# Mutating a minibinder against a four helix bundle protein

The target is a four helix bundle protein from Bacteria candidate phyla.

Target sequence: MATVRQFEDLLAWKKSRELVSKVYKAFSGCKDYGFRDQIQRASVSIMSNIAEGFESGTRQEFLNYLYIAKGSAGEVRAQLYAAFDIGYLNIETFKYLNGLATECSRLVASFIKSLKTSELSGLQHKKEKSKKELEREELDQHIKRILEDSKKQPPQTS

Starting minibinder sequence: MDKAKKRLLIFAIDLRVAMELYPEAFEETLKKYVEALKDYFEERGLDTSVLDEDEIREEFKKLPPEEIVEAVIERAKR

Computed backbone of the complex, before any changes:
Amino acid sequence: MATVRQFEDLLAWKKSRELVSKVYKAFSGCKDYGFRDQIQRASVSIMSNIAEGFESGTRQEFLNYLYIAKGSAGEVRAQLYAAFDIGYLNIETFKYLNGLATECSRLVASFIKSLKTSELSGLQHKKEKSKKELEREELDQHIKRILEDSKKQPPQTS
Amino acid sequence: MDKAKKRLLIFAIDLRVAMELYPEAFEETLKKYVEALKDYFEERGLDTSVLDEDEIREEFKKLPPEEIVEAVIERAKR
């Protein structure tokens, strides 16, 4: 019996799969080989990096892959605008594909936000030792963040 | 990180994403979360018959989306 859930069940991956299918279909008759190849590869990169992140060994590796996937979604969106401007796509196909790529970007971004928050919740805690010494440092940083929130967010957690 | 805990967290996050951005996928993502939770229990030799999808659904409907991942963490500590 299968005891491990697969990346195929992730919403962002499912949407990226849909986007890939539609990008390949939309450009199947495109004679601009270089442009077609570029946008098709960018779309596959979204689903590939989500899957690689899922299979990675650490939260930080997962985040790294998800950021790449998000960047690839942005690349597809930019290339869709170019395709429309050049005349490779009519307005209806452009709106449809741009909608799918935007959904990919939103789903990936939302996942990234939650994954970062869950790390701060401590699911990846090492061994559970009394952290009095670390709590003092964290209290100091917390006070510092309160004082700095109206200016700049403190950048660092590690 | 423990792979079973990582997967449980991942599907809890996906459930939260569904609640925030894609409510028509809530039932599907809930089902995947419950499956991940059962796998987590089985790996630890815990009784999976206490895990009822309907009860879990009602529990999570009472939570705001931003609290779902934390609730999963608390359940995993038990």

All structures and binding outcomes described here are predicted by computer rather than measured in a laboratory.

## Round 1: K32E

What does K32E, a charge reversal in the binder's second helix, do to the starting design?

The variant comes out about level in the prediction, so the starting design remains the running best. Binder Lys32 forms a salt bridge with target Asp9, whereas the glutamate pairs with target Arg5. The binder shifts, and losses elsewhere include the salt bridge from its Glu28 to target Lys14. With both charges available on this part of the target, the gains and losses may roughly cancel.

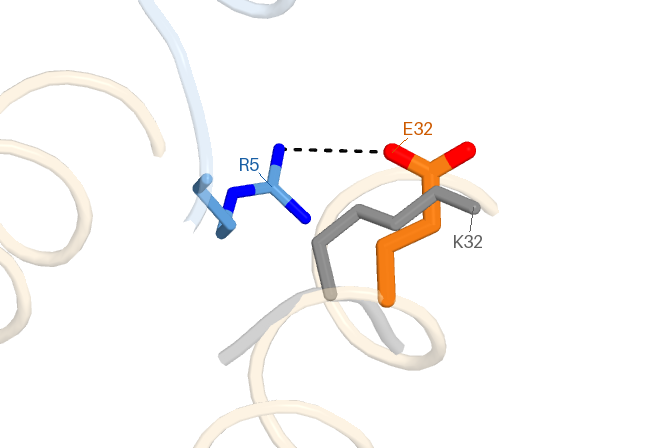
K32E is shown near target Arg5, with the old binder laid onto the new pose, the old side chain gray, the new one orange and the target blue. Here and below, any dashes link polar atoms that lie close in one sampled model; a bond that most other predictions lack is treated as absent in the text.

## Round 2: D14V

How does the design respond to D14V in its first helix?

It falls far behind in the prediction, and the mutation is dropped. Binder Asp14 rests against target Leu10 and Leu11 and hydrogen bonds to the backbone of Leu11. The variant cannot be placed reliably on the target, so its contacts are unknown. A valine side chain cannot form that hydrogen bond, which is a plausible cause.

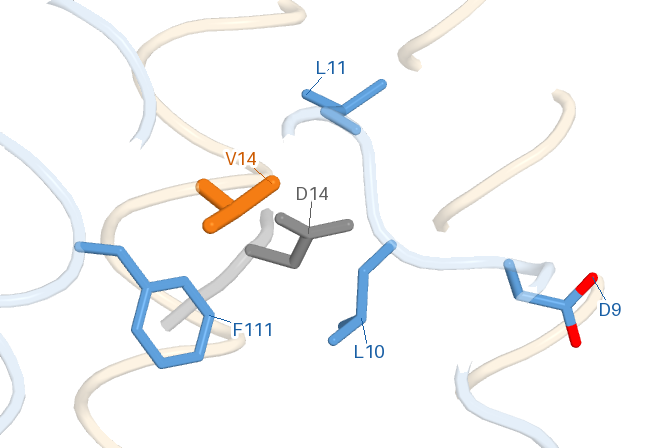
D14V is laid onto the earlier design's pose beside target Asp9, Leu10, Leu11 and Phe111.

## Round 3: R7A

What happens when R7A shortens a side chain in the first helix?

The prediction is close to a tie, and the running best stays. Binder Arg7 lies against target Val4 and Arg5 and hydrogen bonds to the latter's backbone, but it also brings like charges together. Alanine only grazes these residues, and the binder moves. Relief from repulsion may offset the lost contacts.

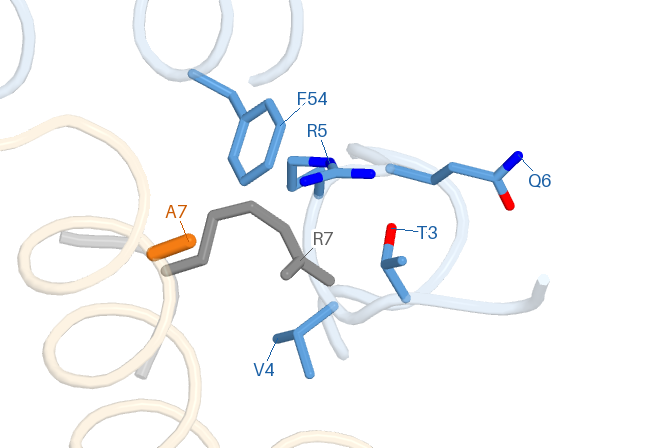
R7A appears with target Val4, Arg5, Gln6 and Phe54.

## Round 4: D14I

Where does D14I leave the design?

Far behind the running best in the prediction, so binder Asp14 stays. As with valine, no dependable bound arrangement emerges. Isoleucine offers more hydrophobic surface to target Leu10 and Leu11, but that apparently cannot replace a hydrogen bond to the backbone. A site lined with leucines can still call for a polar partner.

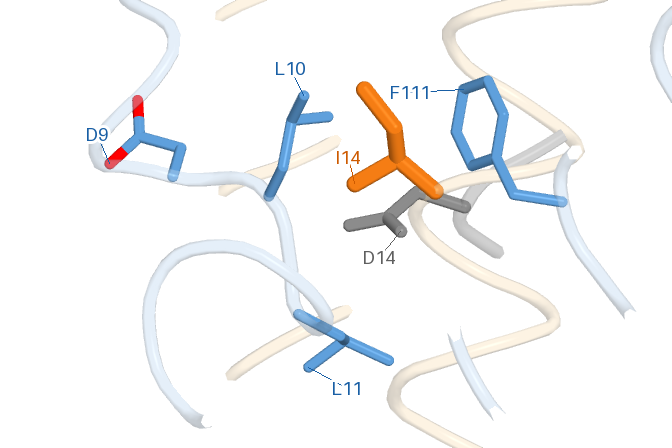
D14I is overlaid on the earlier design's pose, with target Asp9, Leu10, Leu11 and Phe111.

## Round 5: K6F

What is the effect of K6F, near the start of the first helix?

This variant comes out far ahead in the prediction and becomes the running best. Binder Lys6 hydrogen bonds to the backbone of target Phe54 and Ser56. Phenylalanine instead settles against the target loop at Gly57 and Thr58, and against the helical residues Arg59 and Leu115. The binder repositions, and its Arg7 gains a salt bridge with target Glu55. Covering this patch with a broad ring is probably worth more than hydrogen bonds from a flexible lysine, for which water competes.

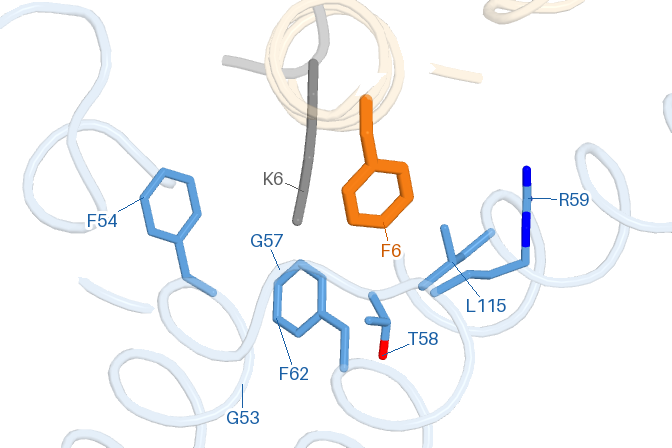
K6F is shown among target Phe54, Gly57, Thr58, Arg59, Phe62 and Leu115.

## Round 6: D14N + A25L

How does D14N + A25L compare with the running best, which now carries Phe6?

The pair moves ahead in the prediction, and both mutations are carried forward. Binder Asn14 keeps the hydrogen bond to the backbone of target Leu11 and adds one to the backbone of target Asp9. An amide can both donate and accept hydrogen bonds, which suits exposed backbone. In the binder's second helix, Leu25 only brushes target Leu11, as alanine does. The contacts point toward the asparagine, but neither mutation is tested alone.

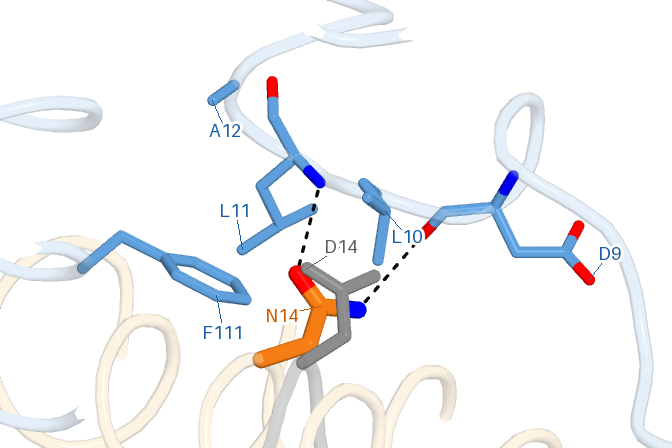
D14N appears beside target Asp9, Leu10, Leu11 and Phe111.

## Round 7: F11N + N14I

What follows from F11N + N14I, both in the first helix?

The prediction puts the variant far behind, and it is set aside. In the running best, binder Phe11 sits against target Arg5, Asp9 and Phe54, while binder Asn14 holds the target backbone. The variant has no trustworthy placement to inspect. Isoleucine at position 14 is damaging by itself in round 4, so this result says little about the separate cost of losing the ring.

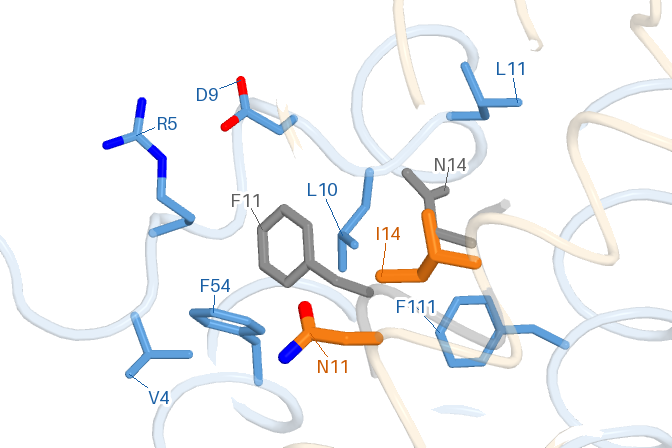
F11N + N14I is laid onto the earlier design's pose near target Arg5, Asp9, Leu10, Leu11 and Phe54.

## Round 8: F6E + E20R

How do the charge changes of F6E + E20R play out along the first helix?

They leave the design far behind in the prediction, and neither is kept. Binder Glu6 forms a salt bridge with target Arg59 but gives up the ring's contacts with target Gly57, Thr58, Phe62 and Leu115. Binder Arg20 retains the hydrogen bond to target Ser110 and also reaches Ser114, while the overall placement changes. The new polar contacts seem a poor trade for the aromatic packing, although either mutation could contribute.

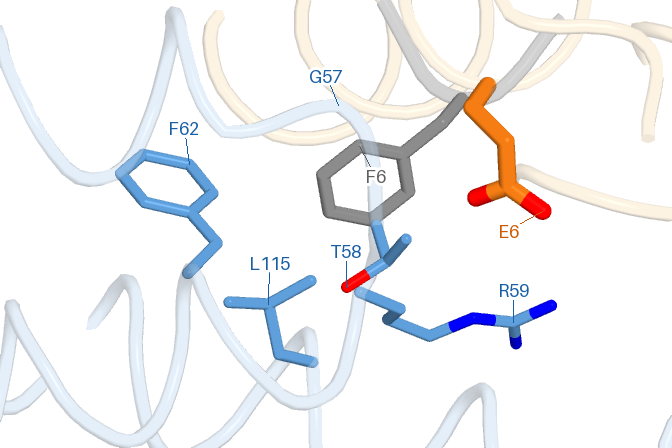
F6E is drawn with target Gly57, Thr58, Arg59, Phe62 and Leu115.

## Round 9: I10L + L21F

What comes of I10L + L21F, which exchanges hydrophobic side chains in the first helix?

The variant comes out behind in the prediction, and the running best holds. Binder Leu10 still meets target Phe54, Phe62 and Phe111 but lacks isoleucine's contact with target Leu10. Binder Phe21 stays on target Leu107 and trades Arg106 for Ser110, a serine with which binder Val17 and Glu20 lose contact. Shape appears to matter here as well as hydrophobicity, though the two effects cannot be separated.

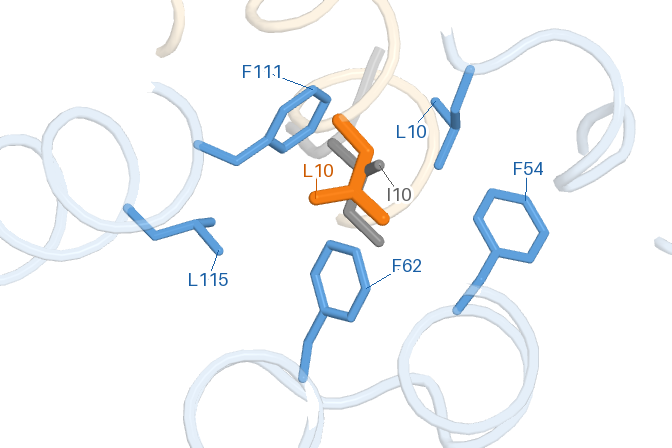
I10L is shown among target Leu10, Phe54, Phe62, Phe111 and Leu115.

## Round 10: L9S + E43K

How does the design fare with L9S + E43K, in the first and second helices?

It lands far behind in the prediction, so both mutations are discarded. Binder Leu9 lightly touches target Arg59, Leu115 and Ser118, and binder Glu43 rests on target Thr3. Neither replacement keeps a lasting contact. The binder also shifts, losing packing against target Val4, Arg5 and Asp9. The modest contacts at the mutated positions do not fully explain so large a drop.

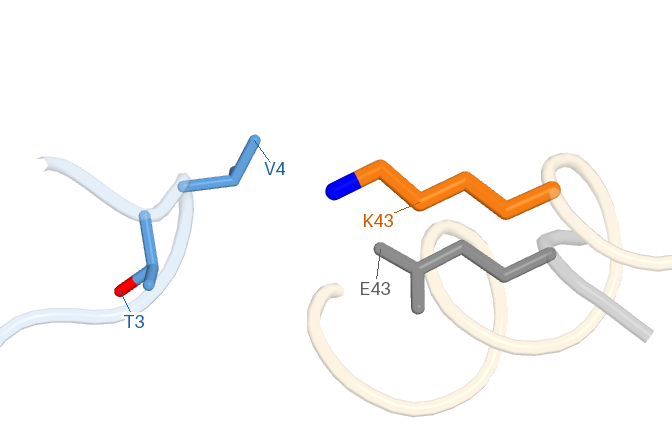
E43K appears with target Thr3 and Val4.

## Round 11: N14T + A36R

What does N14T + A36R change?

In the prediction this pair trails far behind, and it is not adopted. Binder Thr14 still touches target Leu10 but makes neither of asparagine's backbone hydrogen bonds. In the second helix, binder Arg36 forms a salt bridge with target Asp9 in place of alanine's contact with target Arg5. Polarity alone may be insufficient at position 14, since threonine is branched like valine and has a short reach. The arginine may share responsibility.

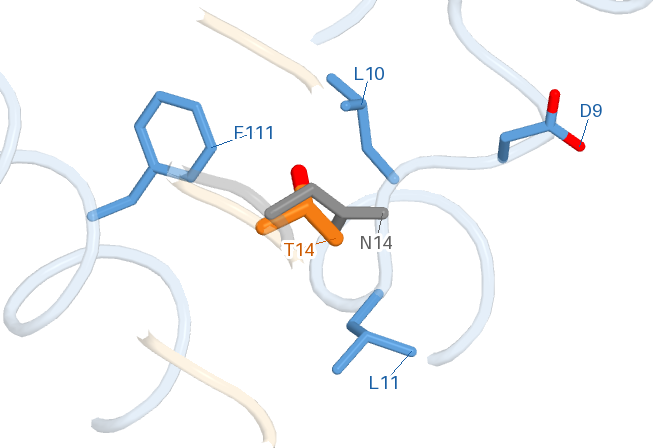
N14T is shown beside target Asp9, Leu10, Leu11 and Phe111.

## Round 12: K32Y + E66H

Where does K32Y + E66H, in the second and fourth helices, place the design?

Behind in the prediction, leaving the running best unchanged. Binder Tyr32 spreads over target Arg5, Asp9 and Lys14 and hydrogen bonds to the last of these, but the salt bridge with Asp9 is gone. Binder His66 only skims target Ser118 and Ser121, where glutamate sits against Ser118. Binder Phe6 also loses target Leu115. These losses may together outweigh what tyrosine adds.

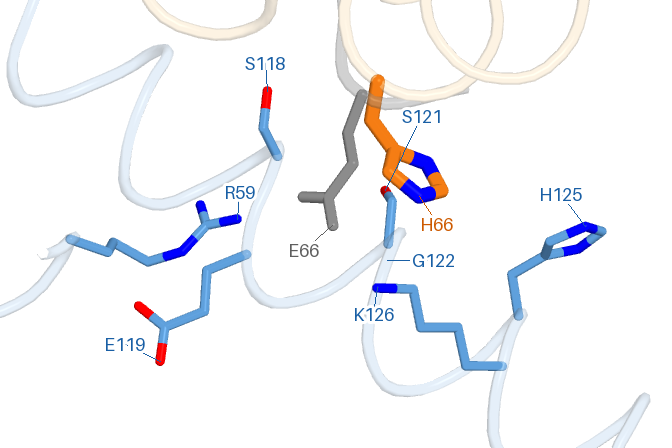
E66H is drawn with target Arg59, Ser118, Glu119, Ser121 and His125.

## Round 13: F6K + Y22N

What is the result of F6K + Y22N?

The design drops far behind in the prediction, and neither mutation stays. The pair removes the binder's Phe6 ring along with its loop residue Tyr22, which hydrogen bonds to target Glu103 and leans on target Leu107. The modelled complex is too uncertain to show new contacts. A cost from restoring lysine agrees with round 5, but the starting design docks with Lys6, so that reversal may not be the whole explanation.

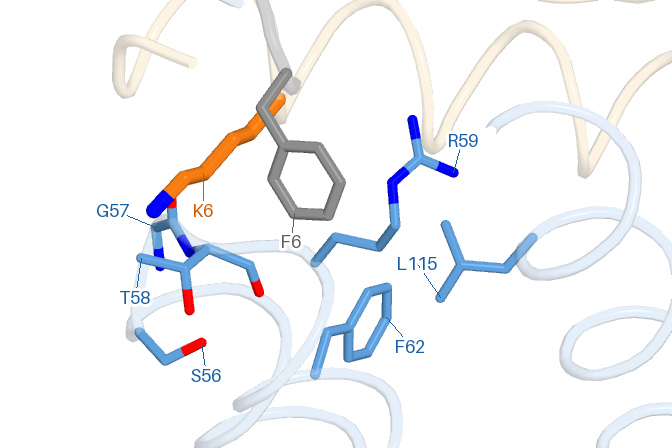
F6K is laid onto the earlier design's pose near target Gly57, Thr58, Arg59, Phe62 and Leu115.

## Round 14: F11I + E66L

How does F11I + E66L compare with the running best?

It finishes behind in the prediction and is passed over. Binder Ile11 maintains none of the ring's contacts with target Arg5, Asp9 and Phe54, and binder Leu66 loses target Ser118. The binder changes position, and neither new side chain finds a consistent partner. Isoleucine may lack the reach of phenylalanine, but its effect is not isolated.

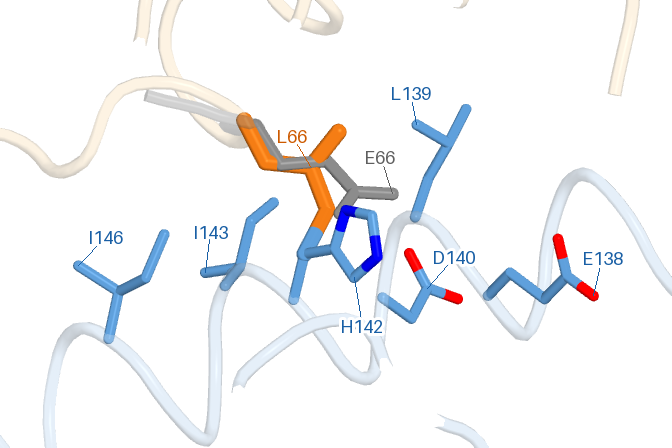
E66L is shown with the old binder laid onto the new pose, near target Glu138, Leu139, His142 and Ile143.

## Round 15: A4M + L21G

What happens with A4M + L21G, at opposite ends of the first helix?

The prediction places this variant behind, so the running best stands. Binder Met4 reaches target Thr3, where alanine only grazes target Val4. Binder Gly21 gives up leucine's contacts with target Arg106 and Leu107, and the neighboring binder residues Glu20 and Tyr22 lose their hydrogen bonds to the target. Glycine may both remove packing and loosen the end of the helix, although the methionine's share is unknown.

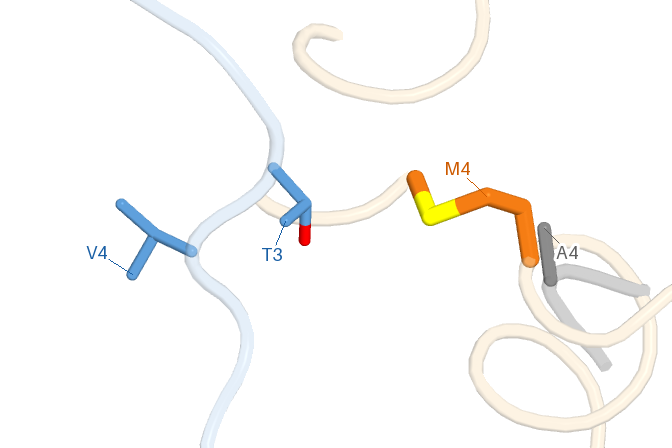
A4M appears beside target Thr3 and Val4.

## Round 16: L8V + E66A

What do the smaller side chains of L8V + E66A bring?

The pair comes out ahead in the prediction and becomes the running best. In the first helix, binder Val8 touches target Val4 more lightly than leucine does, while binder Ala66 preserves the contact with target Ser118. Binder Tyr40 and Glu43 lose their contacts with target Val4 and Thr3. These changes do not explain the gain, and neither mutation can be credited alone.

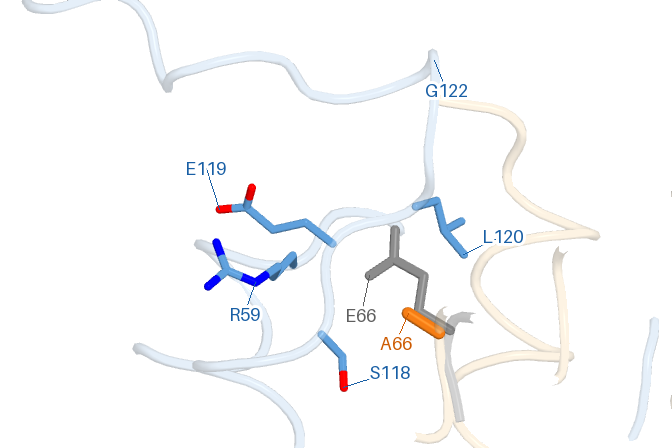
E66A is shown with target Arg59, Ser118, Glu119 and Leu120.

## The final design

The best design overall carries K6F + L8V + D14N + A25L + E66A. It comes out far ahead of the start in the prediction, with a confidently modelled interface.

Final sequence: MDKAKFRVLIFAINLRVAMELYPELFEETLKKYVEALKDYFEERGLDTSVLDEDEIREEFKKLPPAEIVEAVIERAKR

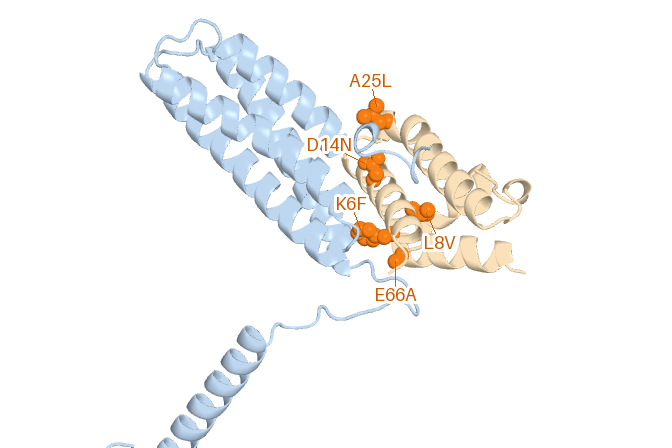
The whole final complex is shown with the target pale blue, the binder pale orange and the side chains that differ from the start as orange spheres.

## What this target wants from a binder

The predictions favor a first helix with a closely fitted hydrophobic face. The clearest preference is for phenylalanine at binder position 6, covering target Gly57, Thr58, Arg59, Phe62 and Leu115. Binder Ile10, Phe11, Ile13 and Val17 continue that face across target Leu10, Phe54 and Phe111, and binder Leu21 extends it to target Leu107.

Within this face, binder position 14 is best filled by a side chain that can hydrogen bond to the target backbone around Asp9 and Leu11. Aspartate serves, and the best design uses asparagine. Around the edge, binder Arg7, Glu28, Lys32 and Glu35 pair with target Glu55, Lys14, Asp9 and Arg5, respectively, though positions 7 and 32 each tolerate a substitution in the starting design.

The predictions argue against valine or isoleucine at binder position 14, probably threonine too, and against a charged residue at position 6. They also suggest keeping binder Leu9, Ile10, Phe11, Leu21 and Tyr22, although that evidence comes only from paired mutations. Variants that gain a salt bridge while giving up the ring at position 6 or the backbone hydrogen bonds at position 14 come out far behind in predicted binding.